Substitutions in a minibinder against a DUF4180 protein

The target is a DUF4180 domain-containing protein from Kiritimatiellales: MGYQLEFENCGSYLYARLSGKDSFAASLSYWNKIADQIKQTKHDRLLVHENLIGELTEAEMYDLVVDLQDSGLIDVRIAFFDENPADESLNNLGQLVANHRGGDICIFKSLSTARRWIEQVHE

The starting binder is: MKERETLLRLTSELLRLVLREFSDALSIEFEYAVEPNPPGNRIIVTITVTTPDGTRYRIRFENR

Predicted starting complex, target first:
């Protein structure tokens, strides 16, 4: 698919880093791998760090969120950081749809703020 | 009028997705602006959805 996906078990949360090329097919592929890894490690917290080239359309982003609805990620708190600021509007659409459907995603403008947030004890 | 056509296309696509996702919406509000961004312009669309439980959802889109 032209992307690289790396995992790091950070104890209380799973860290997933993505680099390379993005597309609808790539997105569906790596989000499913992330969901599978979450199931294996039994984490309920996830930090996703994207550094990808290529963009989905708005319709593709919507379809991606819908296609992943039953993947098990809805029960996982997700901190999301995308190195490309041009993706902000599209990522906000994805967050809105996912959270409207019961997800728990928060988008950050830096890795350090995302990490700090996902490490915190939430009540 | 390339800016007008881009605005219509972006707004149409977003409205379709919003109506699909928020089929029970009480209101959908659109705000849009065209700002200079040489060599062209930047199109900004903001959608605010109000649902029956009183929750308001806001998304801001800029053309890429």
């Amino acid at each position: 698919m032209g992307y690289q996906l790396e995992f790091e078990n950070c104890g209380s949360y799973l860290y997933a880093r993505l680099s390379g090329k993005d597309s609808f097919a790539a997105s569906l592929s790596y989000w499913n791998k992330i969901a599978d890894q979450i199931k294996q490690t039994k984490h309920d917290r996830l930090l996703v760090h994207e550094n990808l080239i290529g963009e989905l359309t708005e319709a593709e982003m919507y379809d991606l969120v819908v296609d992943l609805q039953d993947s098990g990620l809805i029960d996982v708190r997700i901190a999301f950081f995308d190195e490309n600021p041009a993706d902000e509007s599209l990522n906000n659409l994805g967050q809105l749809v996912a959270n409207h459907r019961g997800g728990d995603i928060c988008i950050f403008k830096s890795l350090s703020t995302a990490r700090r947030w996902i490490e915190q004890v939430h009540e | 009028m390339k800016e007008r056509e881009t605005l219509l296309r972006l707004t149409s696509e977003l409205l379709r997705l919003v109506l699909r996702e928020f089929s029970d919406a009480l209101s959908i509000e659109f705000e849009y602006a065209v700002e200079p961004n040489p060599p062209g312009n930047r199109i900004i669309v903001t959608i605010t959805v109000t649902t029956p439980d009183g929750t308001r959802y806001r998304i801001r889109f800029e053309n890429r």

All structures here are modeled, and every effect on binding is a prediction rather than a measurement.

The first design is p.Leu17Ile + p.Ile59Leu, in the binder's first helix and third strand. The starting binder has no reliable docking position, so neither original residue has assignable contacts. Predicted binding is stronger, and this design becomes the template, the best so far, on which further substitutions are made. Ile17 lies against target Glu58, Tyr62 and Leu93, and Leu59 against target Asn92, Leu93 and Leu96. Both swaps change branching without changing size, suggesting a better fit, though their contributions cannot be separated.

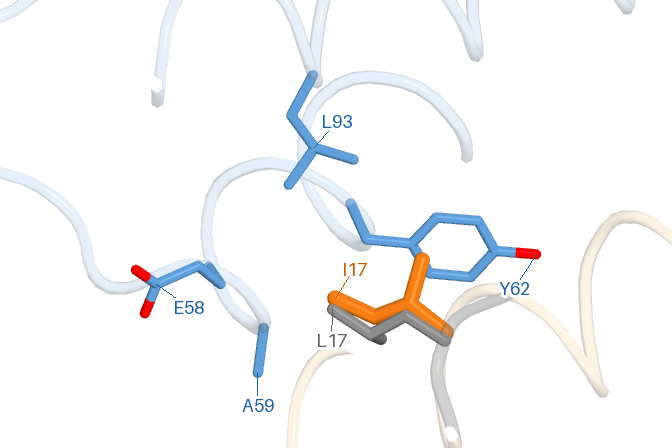
The p.Leu17Ile site with target Glu58, Ala59, Tyr62 and Leu93; old side chains are gray, new ones orange and target residues blue. These views use one predicted model apiece and draw its polar contacts as dashes; the text goes by what most predictions agree on, which may be fewer bonds.

In p.Arg20Glu, the binder gives up a helix arginine that rests on target Tyr62 and forms a salt bridge with target Asp63. Predicted binding is essentially unchanged, and the template stays. Glu20 keeps the tyrosine contact, while binder Arg16 takes over the bridge, perhaps compensating for the charge reversal.

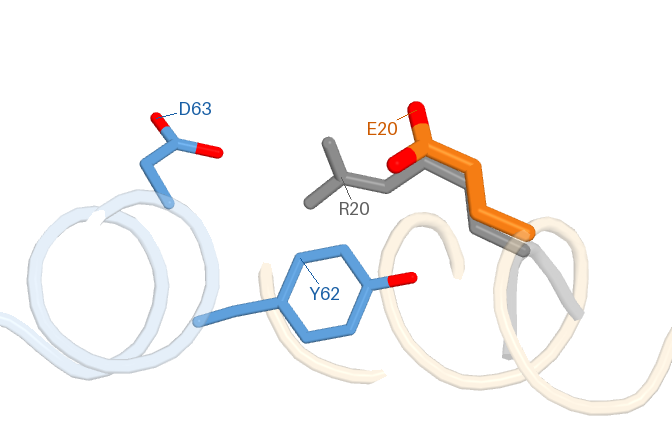
The p.Arg20Glu site beside target Tyr62 and Asp63.

The substitution p.Ile17Ala shortens the side chain touching target Glu58, Tyr62 and Leu93. Predicted binding becomes much weaker, and Ile17 is retained. The variant has no dependable placement, probably because a lone methyl group cannot fill the space between these target residues.

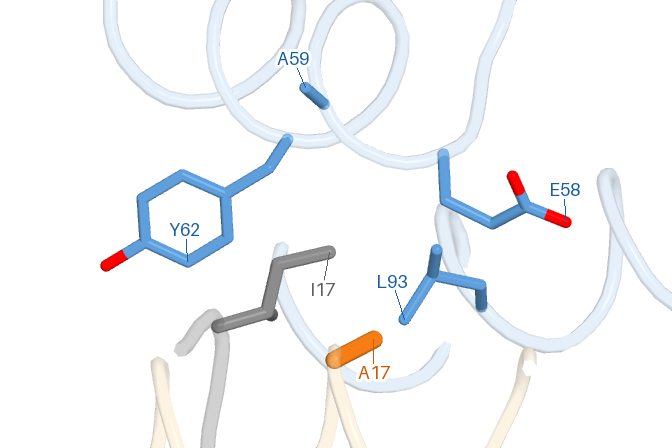
The p.Ile17Ala site with target Glu58, Ala59, Tyr62 and Leu93.

Next, p.Ser23Pro alters a binder loop residue with no consistent target contact. The result is stronger predicted binding and a new template. Proline makes no lasting contact either, so the interface offers no explanation; its ring may stiffen the loop after the helix.

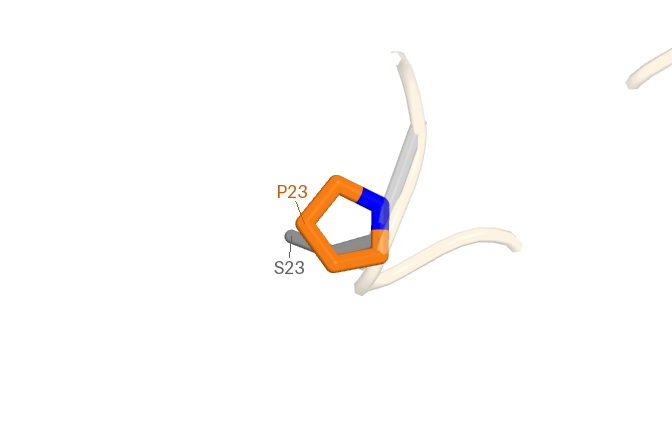
Close-up of p.Ser23Pro, with no target residue near enough to draw.

The design p.Ile28Val trims a residue of the binder's first strand that does not engage the target. Predicted binding holds about level, and the template is kept. Valine also stays clear of the target, and both residues suit a strand.

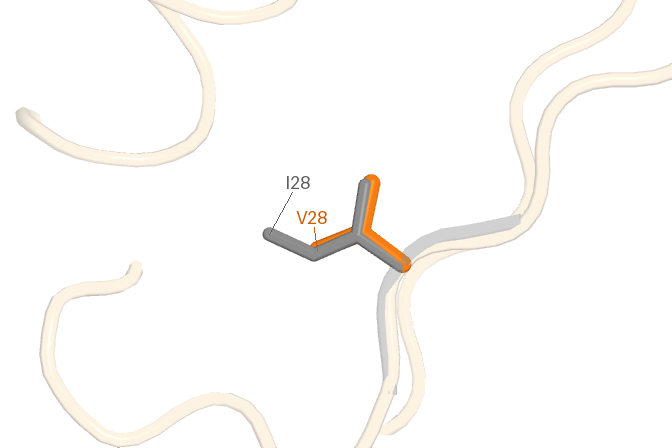
Close-up of p.Ile28Val, with no target residue in range.

On the Pro23 template, p.Arg20Glu again replaces the partner of target Tyr62 and Asp63. This time predicted binding is weaker, so Arg20 stays. Glu20 still meets Tyr62, but no replacement salt bridge appears. The cost of putting an acid near Asp63 may depend on whether another residue compensates.

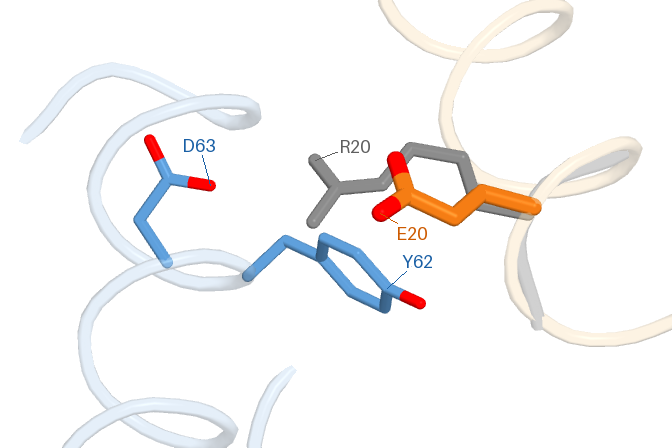
Binder p.Arg20Glu with target Tyr62 and Asp63.

The pair p.Glu21Phe + p.Arg60Glu changes the helix and third strand. Binder Glu21 hydrogen-bonds to target Tyr62 and His100 and pairs with Arg101, lying against all three; binder Arg60 makes a backbone hydrogen bond to target Ser89. Predicted binding is far weaker, and neither substitution is kept. No reliable complex emerges. Phenylalanine cannot reproduce the glutamate's polar bonds, a plausible cause, although the charge reversal at 60 may contribute.

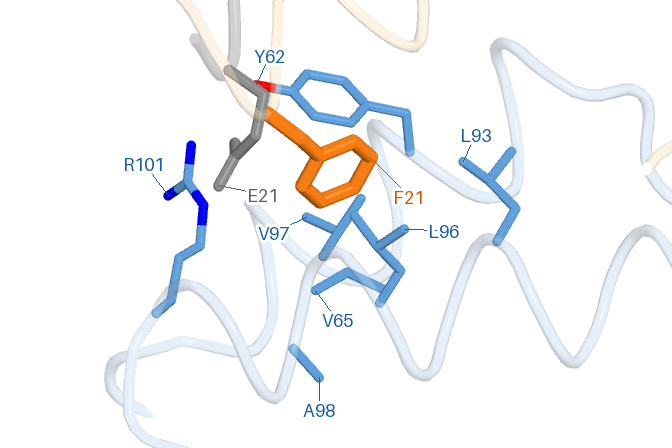
Binder p.Glu21Phe overlaid on the template, with target Tyr62, Leu93, Val97 and Arg101.

With p.Glu21Asp + p.Tyr57Trp, that same glutamate is shortened, and a third-strand tyrosine resting on target Leu96 and His100 is enlarged. Much weaker predicted binding leaves the template in place. The binder again lacks a settled position. Aspartate may fall short of its partners despite keeping the charge, or tryptophan may be too bulky.

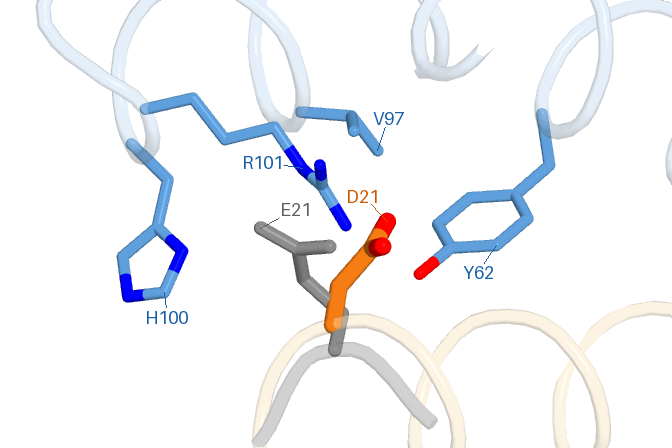
Binder p.Glu21Asp overlaid on the template, with target Tyr62, Val97, His100 and Arg101.

The substitution p.Glu13Thr affects a helix residue that only grazes target Ala59. There is no appreciable change in predicted binding, and it is not adopted. Thr13 brushes target Glu58 and Ala59, consistent with a peripheral position.

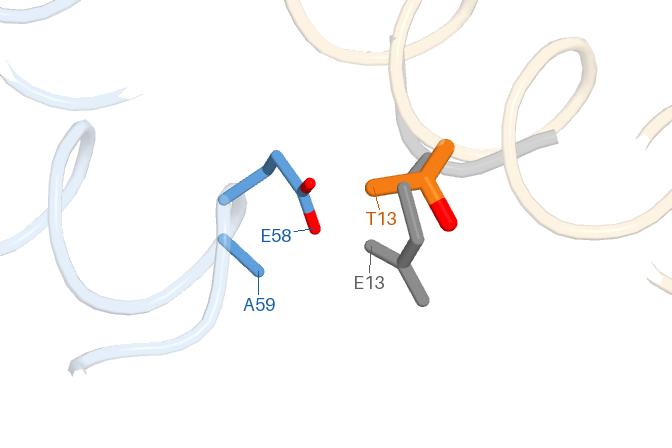
The p.Glu13Thr site near target Glu58 and Ala59.

The design p.Phe22Leu + p.Phe61Leu removes two binder rings: Phe22, in the loop, touches target Leu96 and His100, and Phe61, in the third strand, touches target Glu58, Ser89 and Leu93. Predicted binding weakens, and both phenylalanines stay. Leu22 no longer reaches Leu96, and both Leu61 and Ile17 lose Leu93. The smaller side chains probably cover the target's hydrophobic patch less well.

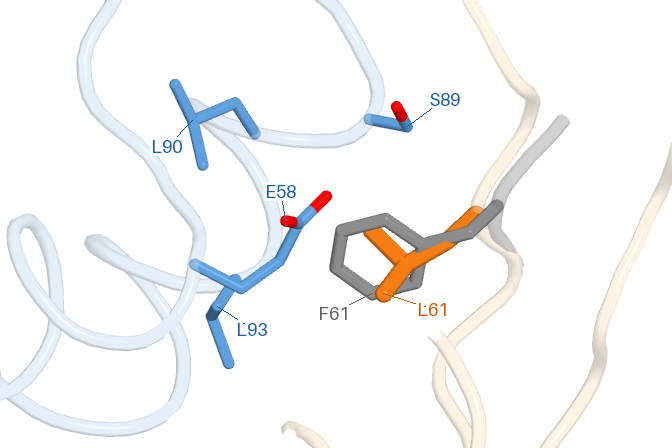
The p.Phe61Leu site with target Glu58, Ser89, Leu90 and Leu93.

In p.Leu14Val + p.Leu59Phe, the binder's Leu14 starts against target Glu58, and its Leu59 against target Asn92, Leu93 and Leu96. This design is far weaker in predicted binding and is set aside. It cannot be placed with confidence. A ring at 59 may crowd the target helix, while valine at 14 is shorter and less favorable in a helix; either could be responsible.

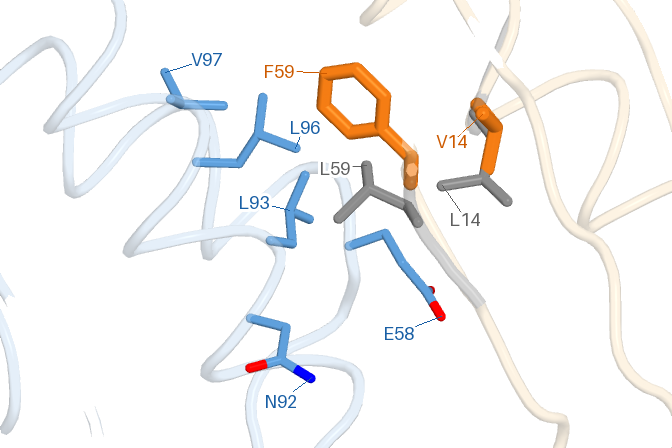
Binder p.Leu14Val + p.Leu59Phe with target Glu58, Asn92, Leu93, Leu96 and Val97.

The pair p.Glu13Met + p.Leu14Lys replaces helix neighbors that lightly touch target Ala59 and lean on target Glu58, respectively. Predicted binding is weaker, so the template stands. Both new residues contact Glu58, Lys14 through a salt bridge. However, binder Arg9 loses its own bridge to Glu58, and binder Leu59 loses target Leu96. The new ion pair apparently trades one bridge for another while hydrophobic contact slips.

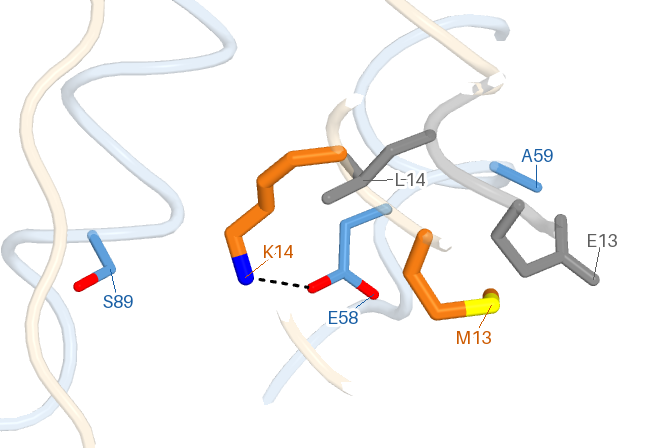
Binder p.Glu13Met + p.Leu14Lys with target Glu58, Ala59 and Ser89.

Next, p.Glu13Gln + p.Ile17Leu neutralizes the residue skimming target Ala59 and restores leucine where isoleucine meets target Glu58, Tyr62 and Leu93. The prediction is weaker binding, and the pair is dropped. Gln13 skims Glu58, Leu17 reaches Ala59 in place of Leu93, and binder Arg9 loses its salt bridge. Since position 13 tolerated threonine, the altered shape at 17 is the likelier cause, though it is not isolated.

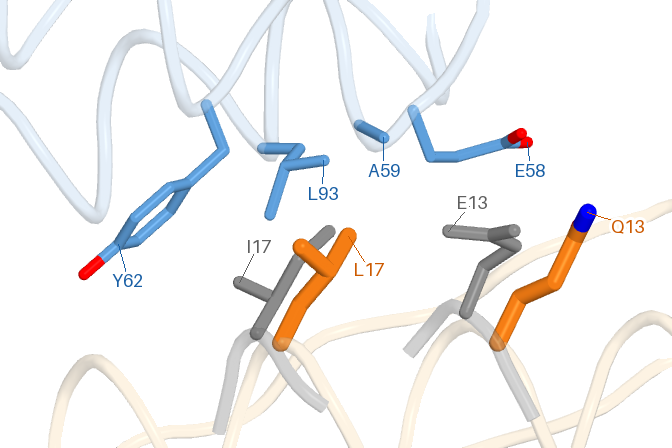
Binder p.Glu13Gln + p.Ile17Leu with target Glu58, Ala59, Tyr62 and Leu93.

The design p.Glu21Phe + p.Arg64Tyr changes the glutamate bonded to target Tyr62, His100 and Arg101, along with the binder's terminal arginine, which has no stable target partner. Predicted binding turns much weaker, and the template is unchanged. No dependable docking position remains. Every design that replaces Glu21 behaves this way, which points to its polar network, although each carries a second substitution.

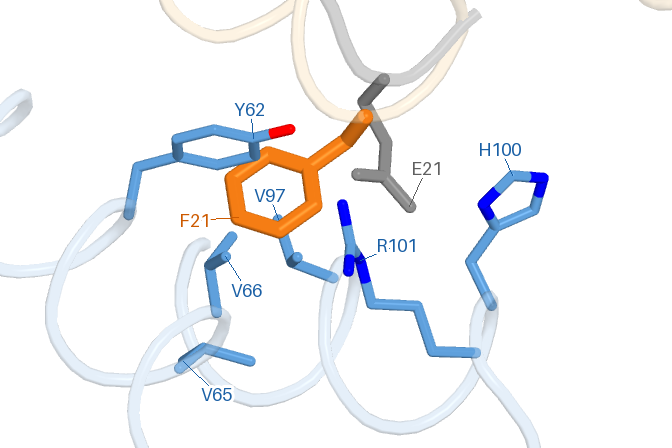
Binder p.Glu21Phe overlaid on the template, with target Tyr62, Val66, His100 and Arg101.

The substitution p.Thr55Lys adds a positive charge in the third strand, where threonine makes no sustained target contact. Predicted binding is stronger, and Lys55 joins the template. Lysine finds no steady partner, and binder Leu59 loses its contact with target Asn92, so the contacts do not account for the gain.

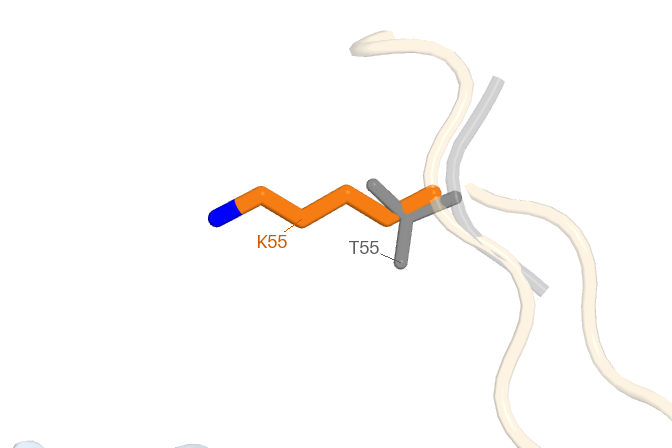
Close-up of p.Thr55Lys, with no target residue near enough to draw.

In p.Arg20Glu + p.Leu26Glu, acids replace the partner of target Tyr62 and Asp63 and a first-strand leucine that does not engage the target. Far weaker predicted binding rules out carrying them forward. Glu20 keeps Tyr62 but loses the bridge, and Glu26 makes no steady contact. Binder Arg64 gains a bridge to target Glu58, while Leu14 loses touch with it. The drop exceeds those seen with p.Arg20Glu alone, suggesting that Glu26 may disturb the binder's fold.

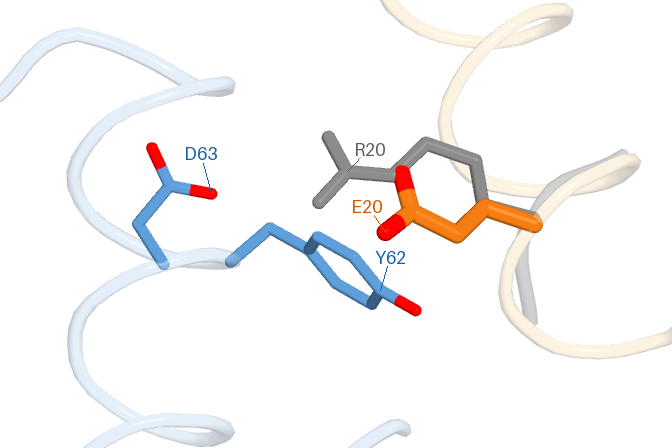
The p.Arg20Glu site with target Tyr62 and Asp63.

The pair p.Ile28Val + p.Ile47Ala shrinks residues in the first and second strands, neither in steady contact with the target. Predicted binding becomes stronger, and both enter the template. They still make no direct contact, but the interface shifts. Binder Arg60 hydrogen-bonds to target Ser89, Glu62 makes a backbone hydrogen bond to target Glu58, and Ile17 gains target Ala59, while binder Arg9, Leu14 and Ile17 lose Glu58. Val28 alone was neutral on an earlier template, so Ala47 or the combination may let the binder settle differently.

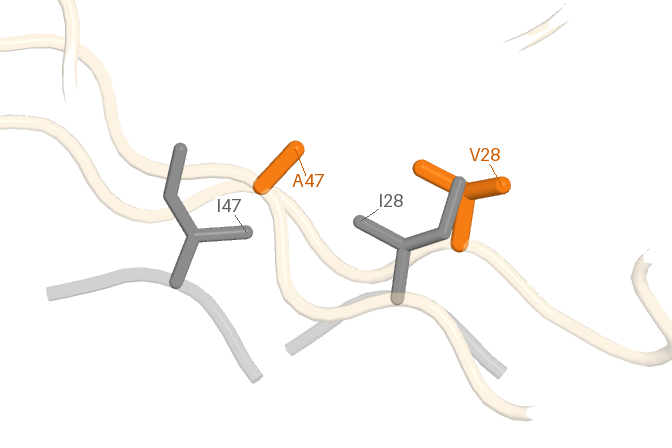
Close-up of p.Ile28Val + p.Ile47Ala, with no target residue in range.

This design is the best overall, with a confidently modeled interface and much stronger predicted binding than the start. It carries p.Leu17Ile + p.Ser23Pro + p.Ile28Val + p.Ile47Ala + p.Thr55Lys + p.Ile59Leu.

Its sequence is: MKERETLLRLTSELLRIVLREFPDALSVEFEYAVEPNPPGNRIIVTATVTTPDGKRYRLRFENR

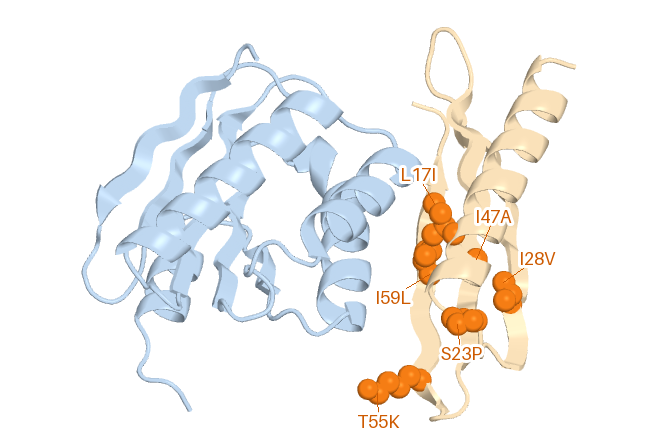
The final complex, with the target pale blue, the binder pale orange and substituted side chains as orange spheres.

Against this target, the predictions favor hydrophobic contact bordered by polar bonds. Binder isoleucine at 17 meets target Ala59 and Tyr62, leucine at 59 and phenylalanine at 61 cover target Leu93, and aromatic rings at 22 and 57 meet target His100, with Tyr57 also reaching Leu96. Glutamate at 21 links target Tyr62, His100 and Arg101. Arginine at 20 is preferred against Tyr62, although in the final model it lacks the Asp63 bridge and sits near the like-charged target Arg101. Binder Arg60 bonds to target Ser89, and Arg64 now bridges target Glu55 and Glu58.

The predictions disfavor alanine at 17 and usually glutamate at 20. On evidence from paired substitutions, they also caution against replacing Glu21, shrinking the rings at 22 and 61, enlarging 57 or 59, and putting an acid at 26. Away from the interface, they favor Pro23, Lys55 and the Val28 and Ala47 pair, possibly through effects on the binder's own shape.